# Mutating a minibinder against ribonuclease VapC

The target was ribonuclease VapC from Hyphomicrobiales.

Target sequence: MSRFVVDASIVLKWFFDEGDRAEARALLASGASLLAPTLVQAEVANALWKKKRAGAMTVEDAIHICAQLPPFFQRLFPVEPLLPVAIELSFRLDHAIYDCIYLSLARETDCPFLTADRRLARKAAGERDLPPILSLDHWRP

Starting binder sequence: SEEEEEEEEAIEELEEIYEKNRGKSAGEIFDLLLDFIFSFSKETGRPLTKRLIKAIIRVYKQALKAEQ

Here is the predicted structure of the unmutated complex.
């Protein structure tokens, strides 16, 4: 059974038409086990706040959507234990800490990290101590 | 238990939503399934379970196969 770390960019595509929605939903249909840090919940909430600013989201719906996230995952991981490696990666890659928390989890679990952010995938592609960083175009075996 | 009975009824409704909407795309059906479970969770005041999410995924897979 395949296991993937996924970030908020993937999660949002399950619920909203943000490009590649069918492929993100195919990931759910594949039976893969999905992992994420609890940070994913905050990142989804922040994306919903942006949709509220655009007039497309009520506070009640945003609270409800965020409450429904955990059962989509095999496990959500606390952030604190991930921070030492995430900080090391952030400084080494010269990259913001938030994405590096996902990379830290991918390394800890030895699972590919699947993200819709193609620039992140390319930026981290040469790192030998990380599992594969995959895009929605190339996650299937 | 009452929670288990409500969950079984929700699963039956997910299957009925599929049967009533067989002519629609799998994506449209998935949207209908999500609308139902969010309403179900709001009405019961209970968070969704992994069993319900798996049921939605199972129905969605069935809809995908029917498109092929």
């Amino acid at each position: 059974m395949s296991r993937f770390v996924v970030d908020a960019s993937i999660v949002l595509k399950w619920f909203f038409d943000e490009g590649d929605r069918a492929e993100a939903r195919a990931l759910l249909a594949s039976g893969a086990s999905l992992l994420a840090p609890t940070l994913v919940q905050a990142e989804v909430a922040n994306a919903l706040w942006k949709k509220k600013r655009a007039g497309a989201m009520t506070v009640e719906d945003a609270i409800h959507i965020c409450a429904q996230l955990p059962p989509f995952f095999q496990r959500l991981f606390p952030v604190e234990p991930l921070l030492p490696v995430a900080i090391e990666l952030s400084f080494r890659l010269d990259h913001a800490i938030y994405d590096c928390i996902y990379l830290s989890l991918a390394r800890e679990t030895d699972c590919p990290f699947l993200t819709a952010d193609r620039r992140l995938a390319r930026k981290a592609a040469g790192e030998r101590d990380l599992p594969p960083i995959l895009s929605l175009d190339h996650w299937r075996p | 238990s009452e929670e288990e009975e409500e969950e079984e009824e929700a699963i039956e409704e997910l299957e009925e939503i599929y049967e009533k909407n067989r002519g629609k795309s799998a994506g449209e059906i998935f949207d209908l399934l999500l609308d139902f479970i969010f309403s179900f969770s709001k009405e019961t005041g209970r968070p969704l379970t992994k069993r319900l999410i798996k049921a939605i995924i199972r129905v969605y897979k069935q809809a995908l196969k029917a498109e092929q």

All structures and binding effects described here were predicted by computation, not measured.

## Step 1: D31E

After D31E, the binder was predicted to bind more loosely. Its Asp31, on helix 2, had formed salt bridges with target Arg21 and Arg25, whereas the glutamate version could not be placed reliably on the target. The charge was unchanged, so the extra side-chain length may have been the problem. The starting design remained the baseline.

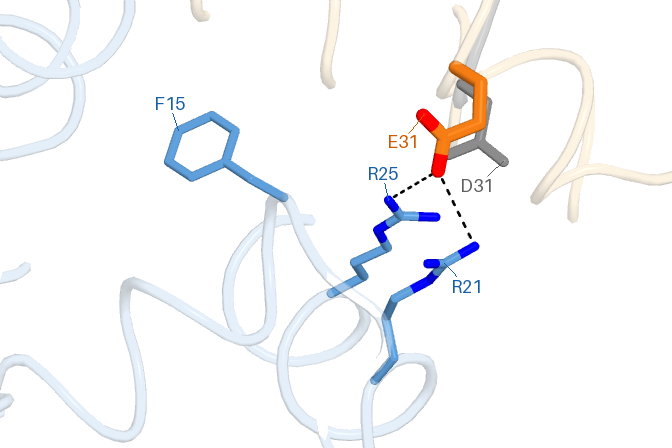
D31E near target Phe15, Arg21 and Arg25, with the old side chain gray, the new one orange and target residues blue. Each close-up shows one of several predicted models, with close polar atoms joined by dashes; the discussion ignores those that don't recur across predictions.

## Step 2: K42M/K50L/I53L/Y60L

The binder was altered by K42M/K50L/I53L/Y60L, and its predicted grip loosened greatly. In the baseline, binder Lys42 paired with target Glu60 and Asp61, and Lys50 hydrogen-bonded to the backbone of target Phe73 and Gln74. Binder Ile53 lay against target Pro71 and Phe72, and Tyr60 against target Arg25 and Ala29. No dependable binding mode emerged, and the set was discarded. Losing the lysines' polar contacts plausibly contributed.

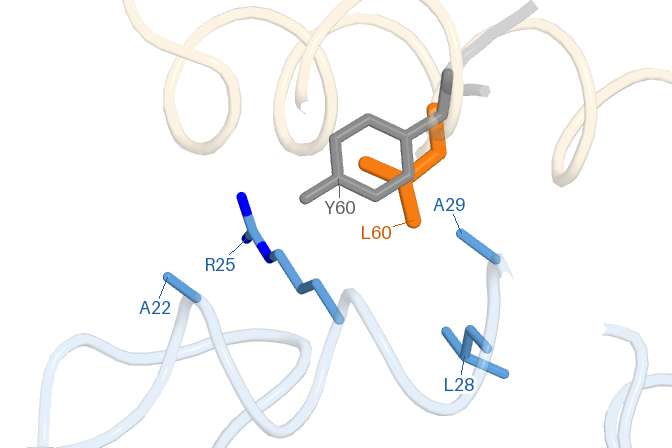
Y60L beside target Ala22, Arg25, Leu28 and Ala29.

## Step 3: K50V/Y60W/L64N

If K50V/Y60W/L64N were made, binding would be expected to weaken severely. On binder helix 3, valine removed the hydrogen-bonding amine of Lys50, tryptophan enlarged the ring at 60, and asparagine replaced a leucine that grazed target Ala29. The complex was too uncertain to apportion blame, and the baseline stood.

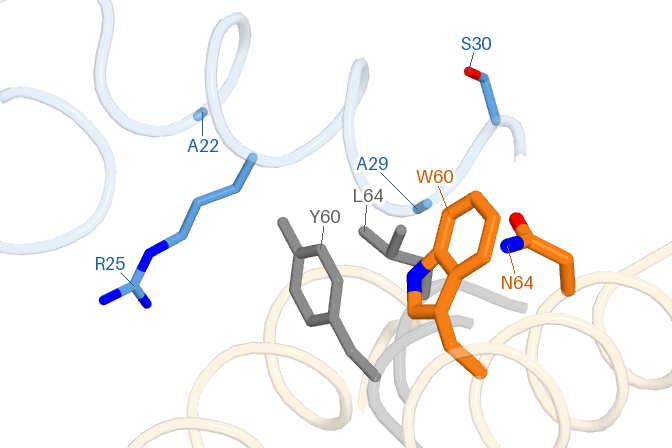
Y60W/L64N near target Ala22, Arg25, Ala29 and Ser30.

## Step 4: K50E

After K50E, the binder was expected to bind more weakly. Its Lys50 had rested on target Pro71 while hydrogen-bonding to the nearby backbone, but Glu50 only brushed that proline. A carboxylate cannot donate hydrogen bonds to backbone carbonyls, which probably explains the loss. Lysine stayed.

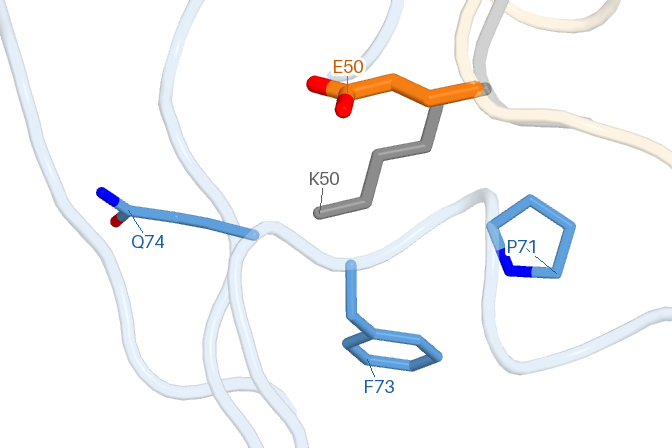
K50E beside target Pro71, Phe73 and Gln74.

## Step 5: K42G

The binder received K42G, which loosened its modelled hold. Glycine gave up the salt bridges to target Glu60 and Asp61 and most of the contact with target His64. The backbone of binder Phe38 also lost its hydrogen bond to that histidine. These losses, perhaps with glycine's poor helix propensity, could account for the result. The mutation was dropped.

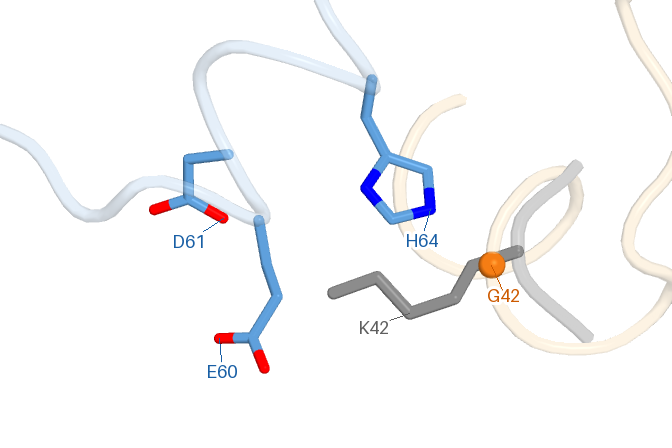
K42G facing target Glu60, Asp61 and His64.

## Step 6: L34W/K42S/Y60M

Were L34W/K42S/Y60M introduced, predicted binding would suffer badly. Binder Leu34 had sat against target Phe15, where tryptophan may have been too bulky. However, the binder also lost the charge at 42 and the ring at 60, and no trustworthy complex was available to separate these effects. None was kept.

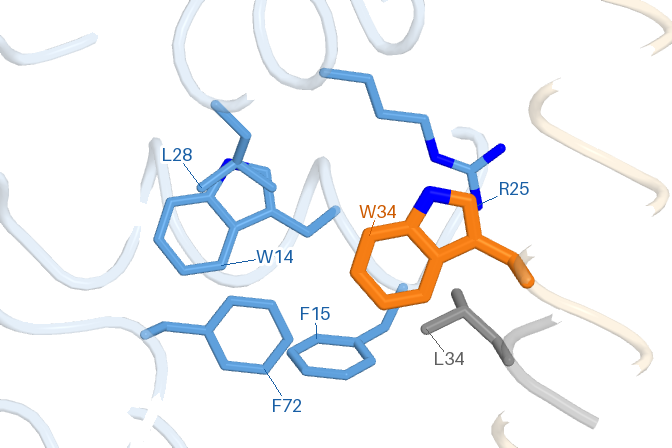
L34W among target Trp14, Phe15, Arg25, Leu28 and Phe72.

## Step 7: I57R

After I57R, the binder was predicted to bind tighter. Its Ile57, on helix 3, had simply leaned on target Leu28. Arginine preserved that contact, reached target Gly31 and hydrogen-bonded to the backbone of target Leu28 and Ala32. Its long stem and donor-rich tip apparently suited the carbonyls exposed where a target helix ends. Elsewhere, binder Phe30 gained contact with target Leu28, while binder Lys50 lost its bond to target Phe73. This became the baseline.

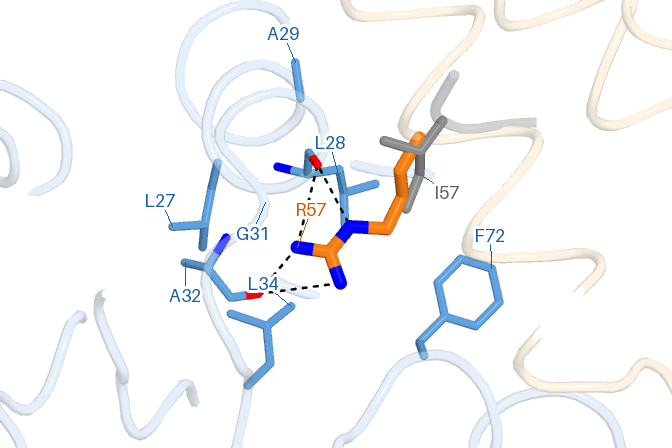
I57R near target Leu28, Gly31 and Ala32.

## Step 8: G27S/R51K/R57I/Q62E

The binder was changed by G27S/R51K/R57I/Q62E, and its computed grip weakened. Ser27 added hydrogen bonds to target Arg21 and Arg25, while binder positions 51 and 62 had no lasting target contact before or after. Returning to Ile57 removed the arginine's backbone bonds, and binder Phe30 came off target Leu28. That reversal probably outweighed anything serine offered, so the baseline was retained.

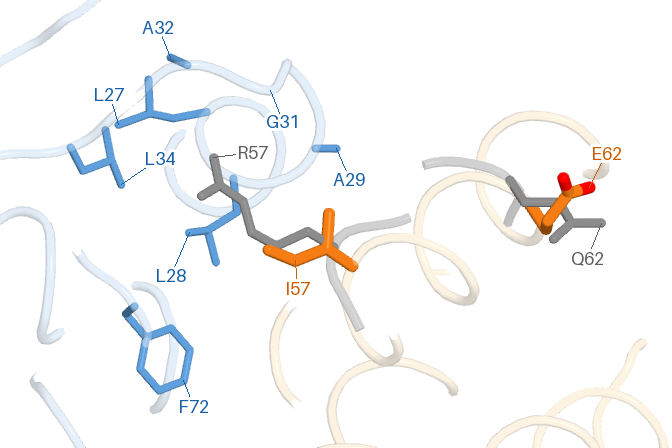
R57I/Q62E with target residues including Leu28, Gly31 and Ala32.

## Step 9: R22L/I53V/L64V

If R22L/I53V/L64V were made, binding would be expected to improve. Binder position 22, in a loop, made no stable target contact either way. Val53 met target Pro71 and Phe72 as isoleucine had, and Val64 still only skimmed target Ala29. Binder Arg57 even lost its packing against target Gly31, so the contacts did not explain the gain. All three mutations entered the baseline.

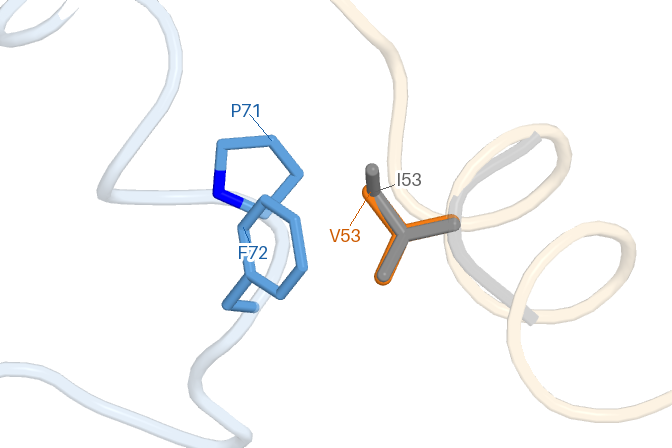
I53V against target Pro71 and Phe72.

## Step 10: K42R

After K42R, the binder was predicted to bind about as before. Both side chains formed a salt bridge with target Asp61 and lay along target His64, suggesting that either long, positive residue could serve here. The baseline kept lysine.

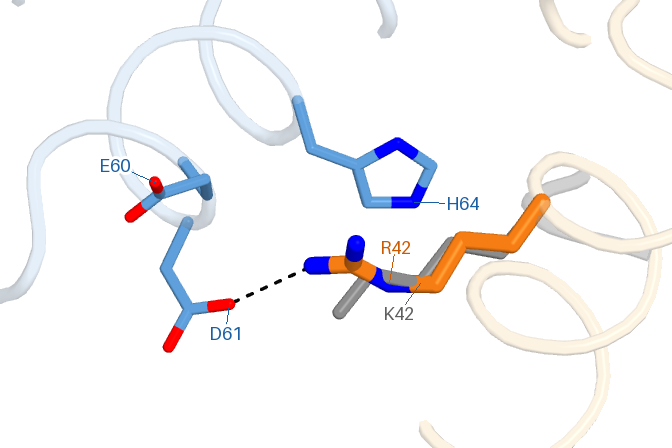
K42R facing target Glu60, Asp61 and His64.

## Step 11: G27N/Y60F

The binder was altered by G27N/Y60F, tightening its predicted grip. Its Gly27, on helix 2, had only grazed target Arg25 in the baseline. Asn27 packed against that arginine and hydrogen-bonded to it through both backbone and side chain. Binder Phe60 kept tyrosine's contacts with target Arg25 and Ala29, so the hydroxyl looked dispensable. Neither mutation was tested alone, and both were carried forward.

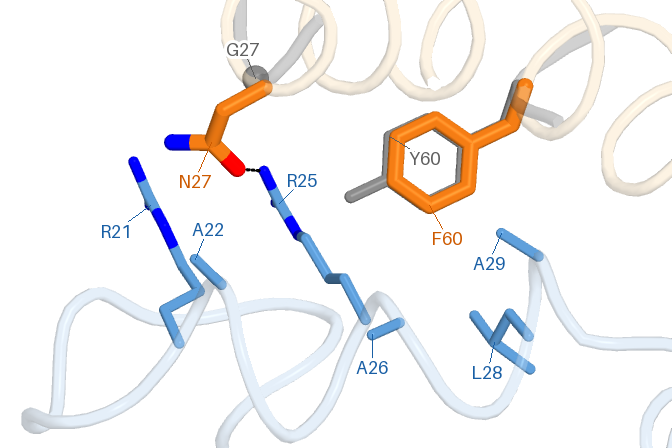
G27N/Y60F near target Ala22, Arg25 and Ala29.

## Step 12: E7D/T44V/A55G/I56F

With E7D/T44V/A55G/I56F in place, binding would be expected to strengthen. Binder positions 7, 44 and 55 had no persistent target contact before or after, and Phe56 gained just a glancing one with target Phe72. Elsewhere, binder Phe30 reached target Trp14, and target His64 exchanged its hydrogen bond with the binder's Phe38 backbone for one with Ser41. The helices may have settled differently, though no single mutation could be credited. The set joined the baseline.

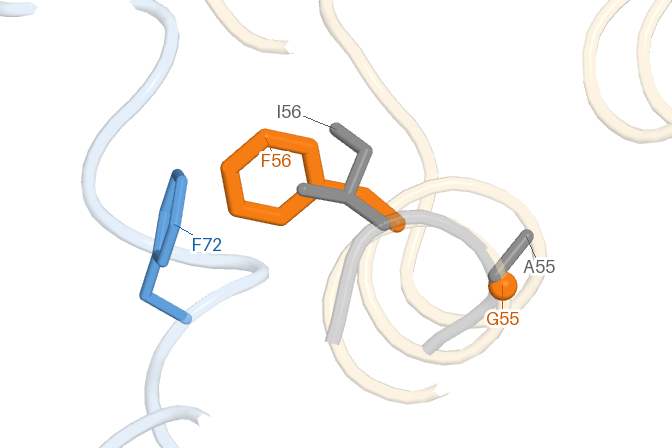
A55G/I56F near target Phe72.

## Step 13: F30L

After F30L, the binder was predicted to hold on less tightly. Its Phe30 had nestled among target Trp14, Arg25 and Leu28, which leucine hardly reached. Despite some gains elsewhere, binder Asp31 lost its salt bridge and Asn27 its backbone bond to target Arg25. Leucine seemed too small for this patch, and phenylalanine stayed.

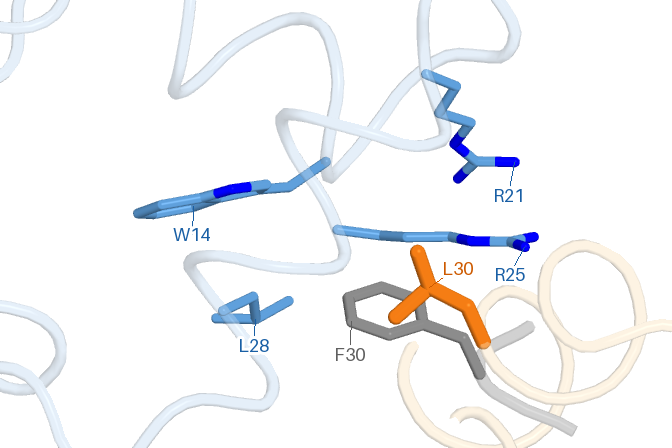
F30L among target Trp14, Arg21, Arg25 and Leu28.

## Step 14: F38E/K50Y

The binder received F38E/K50Y, and its expected hold slackened. Its Phe38 had covered target Phe15, His64, Ile65 and Gln68, whereas Glu38 merely brushed the histidine. Binder Tyr50 lay against target Phe73 and Gln74 but lacked lysine's bond to the backbone. Either that loss or a charge on a partly hydrophobic patch could have hurt. Both mutations were dropped.

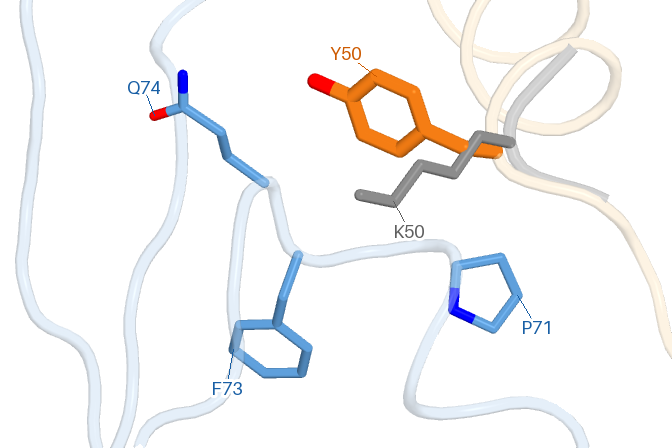
K50Y beside target Pro71, Phe73 and Gln74.

## Step 15: F30Y/F60V

If F30Y/F60V were made, modelled binding would be compromised. Binder Tyr30 kept the ring's contacts, added target Arg21 and hydrogen-bonded to the backbone of target Trp14. Val60, however, scarcely reached target Arg25 and Ala29, and binder Asn27 lost its backbone bond. The missing ring at 60 seemed the likelier cause, though tyrosine was never tested alone. The baseline stood.

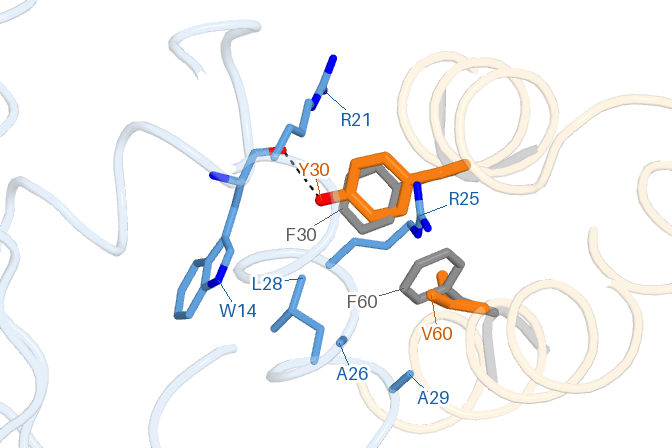
F30Y/F60V near target Trp14, Arg21, Arg25, Leu28 and Ala29.

## Step 16: P47F/R57K

After P47F/R57K, the binder was expected to bind more loosely. Its loop residue Phe47 packed against target Ala67, which proline had only skimmed. Binder Lys57 still touched target Leu28, but bonded to the backbone of target Phe72 instead of Leu28 and Ala32. Binder Phe38 lost target Ile65, and Ser41 its bond to target His64. Lysine's different anchoring or the loss of proline's rigidity may have been responsible. Neither mutation was kept.

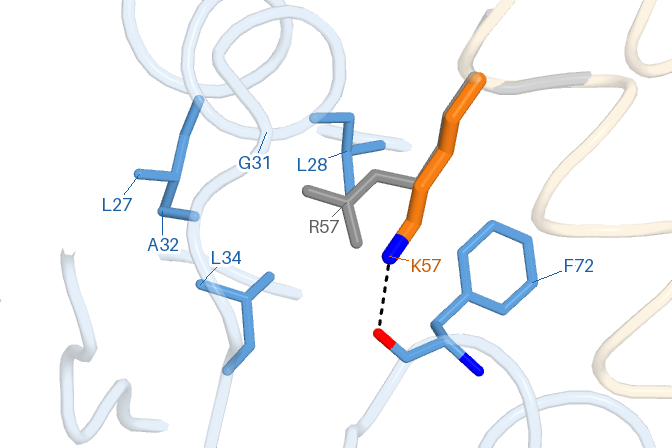
R57K near target Leu28, Ala32 and Phe72.

## Step 17: F56Y

The binder was altered by F56Y, which loosened its predicted grip. Tyr56 made fuller contact with target Phe72, yet binder Phe38 slipped off target Ile65. Accommodating the hydroxyl may have shifted the binder or carried a desolvation cost. The baseline kept Phe56.

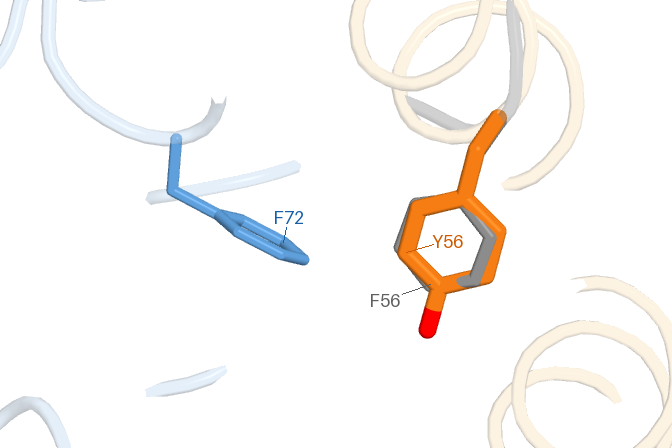
F56Y beside target Phe72.

## Step 18: D31E/L34V/K42S/V53L

Were D31E/L34V/K42S/V53L introduced, predicted binding would be much weaker. Binder Glu31 paired with target Arg21 as well as Arg25, while Val34 and Leu53 kept their predecessors' partners. But Ser42 lost the salt bridge to target Asp61, and binder Phe38 stopped packing against target His64 and Ile65, despite regaining a backbone bond. Disruption of that patch plausibly contributed, and the set was discarded.

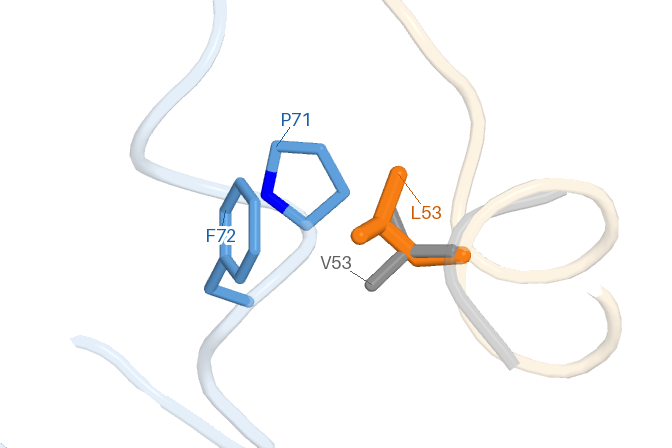
V53L against target Pro71 and Phe72.

## The best design and what the target wants

The baseline from step 12 was the best overall and was predicted to bind far better than the start. It carried E7D/R22L/G27N/T44V/I53V/A55G/I56F/I57R/Y60F/L64V.

Final binder sequence: SEEEEEDEEAIEELEEIYEKNLGKSANEIFDLLLDFIFSFSKEVGRPLTKRLVKGFRRVFKQAVKAEQ

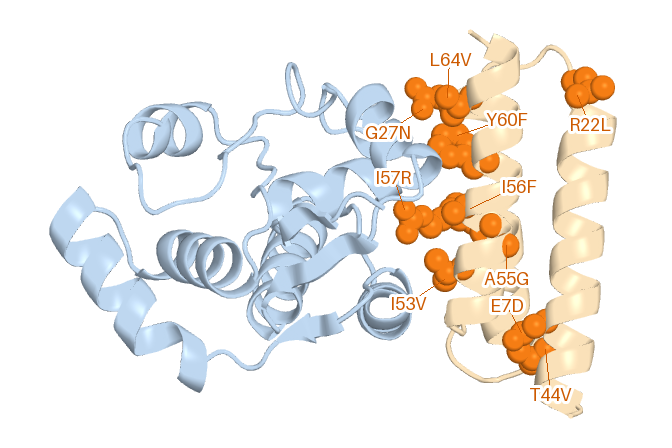
The whole final complex, with the target pale blue, the binder pale orange and side chains that differ from the start as orange spheres.

On binder helix 2, the predictions favored a hydrophobic stripe: Phe30 against target Trp14, Arg25 and Leu28, Leu34 against target Phe15, and Phe38 across target Phe15, His64, Ile65 and Gln68. Polar residues flanked it, with Asn27 and Asp31 holding target Arg25, Ser41 bonding to target His64 and Gln68, and lysine or arginine at 42 pairing with target Asp61. In the following loop, binder Leu48 also engaged target Gln68.

On helix 3, they favored long, positive hydrogen-bond donors for the target's exposed backbone: Lys50 for target Gln74, and Arg57 for target Leu28 and Ala32. A compact Val53 sufficed against target Pro71 and Phe72, while Phe60 covered target Arg25 and Ala29, joined at the alanine by binder Lys61 and Val64.

The predictions disfavored removing the positive side chain at binder position 42, reversing the charge at 50, shrinking Phe30, lengthening Asp31 and adding a hydroxyl to Phe56. Designs lacking the ring at 38 or 60 also fared worse, although those always carried other mutations too.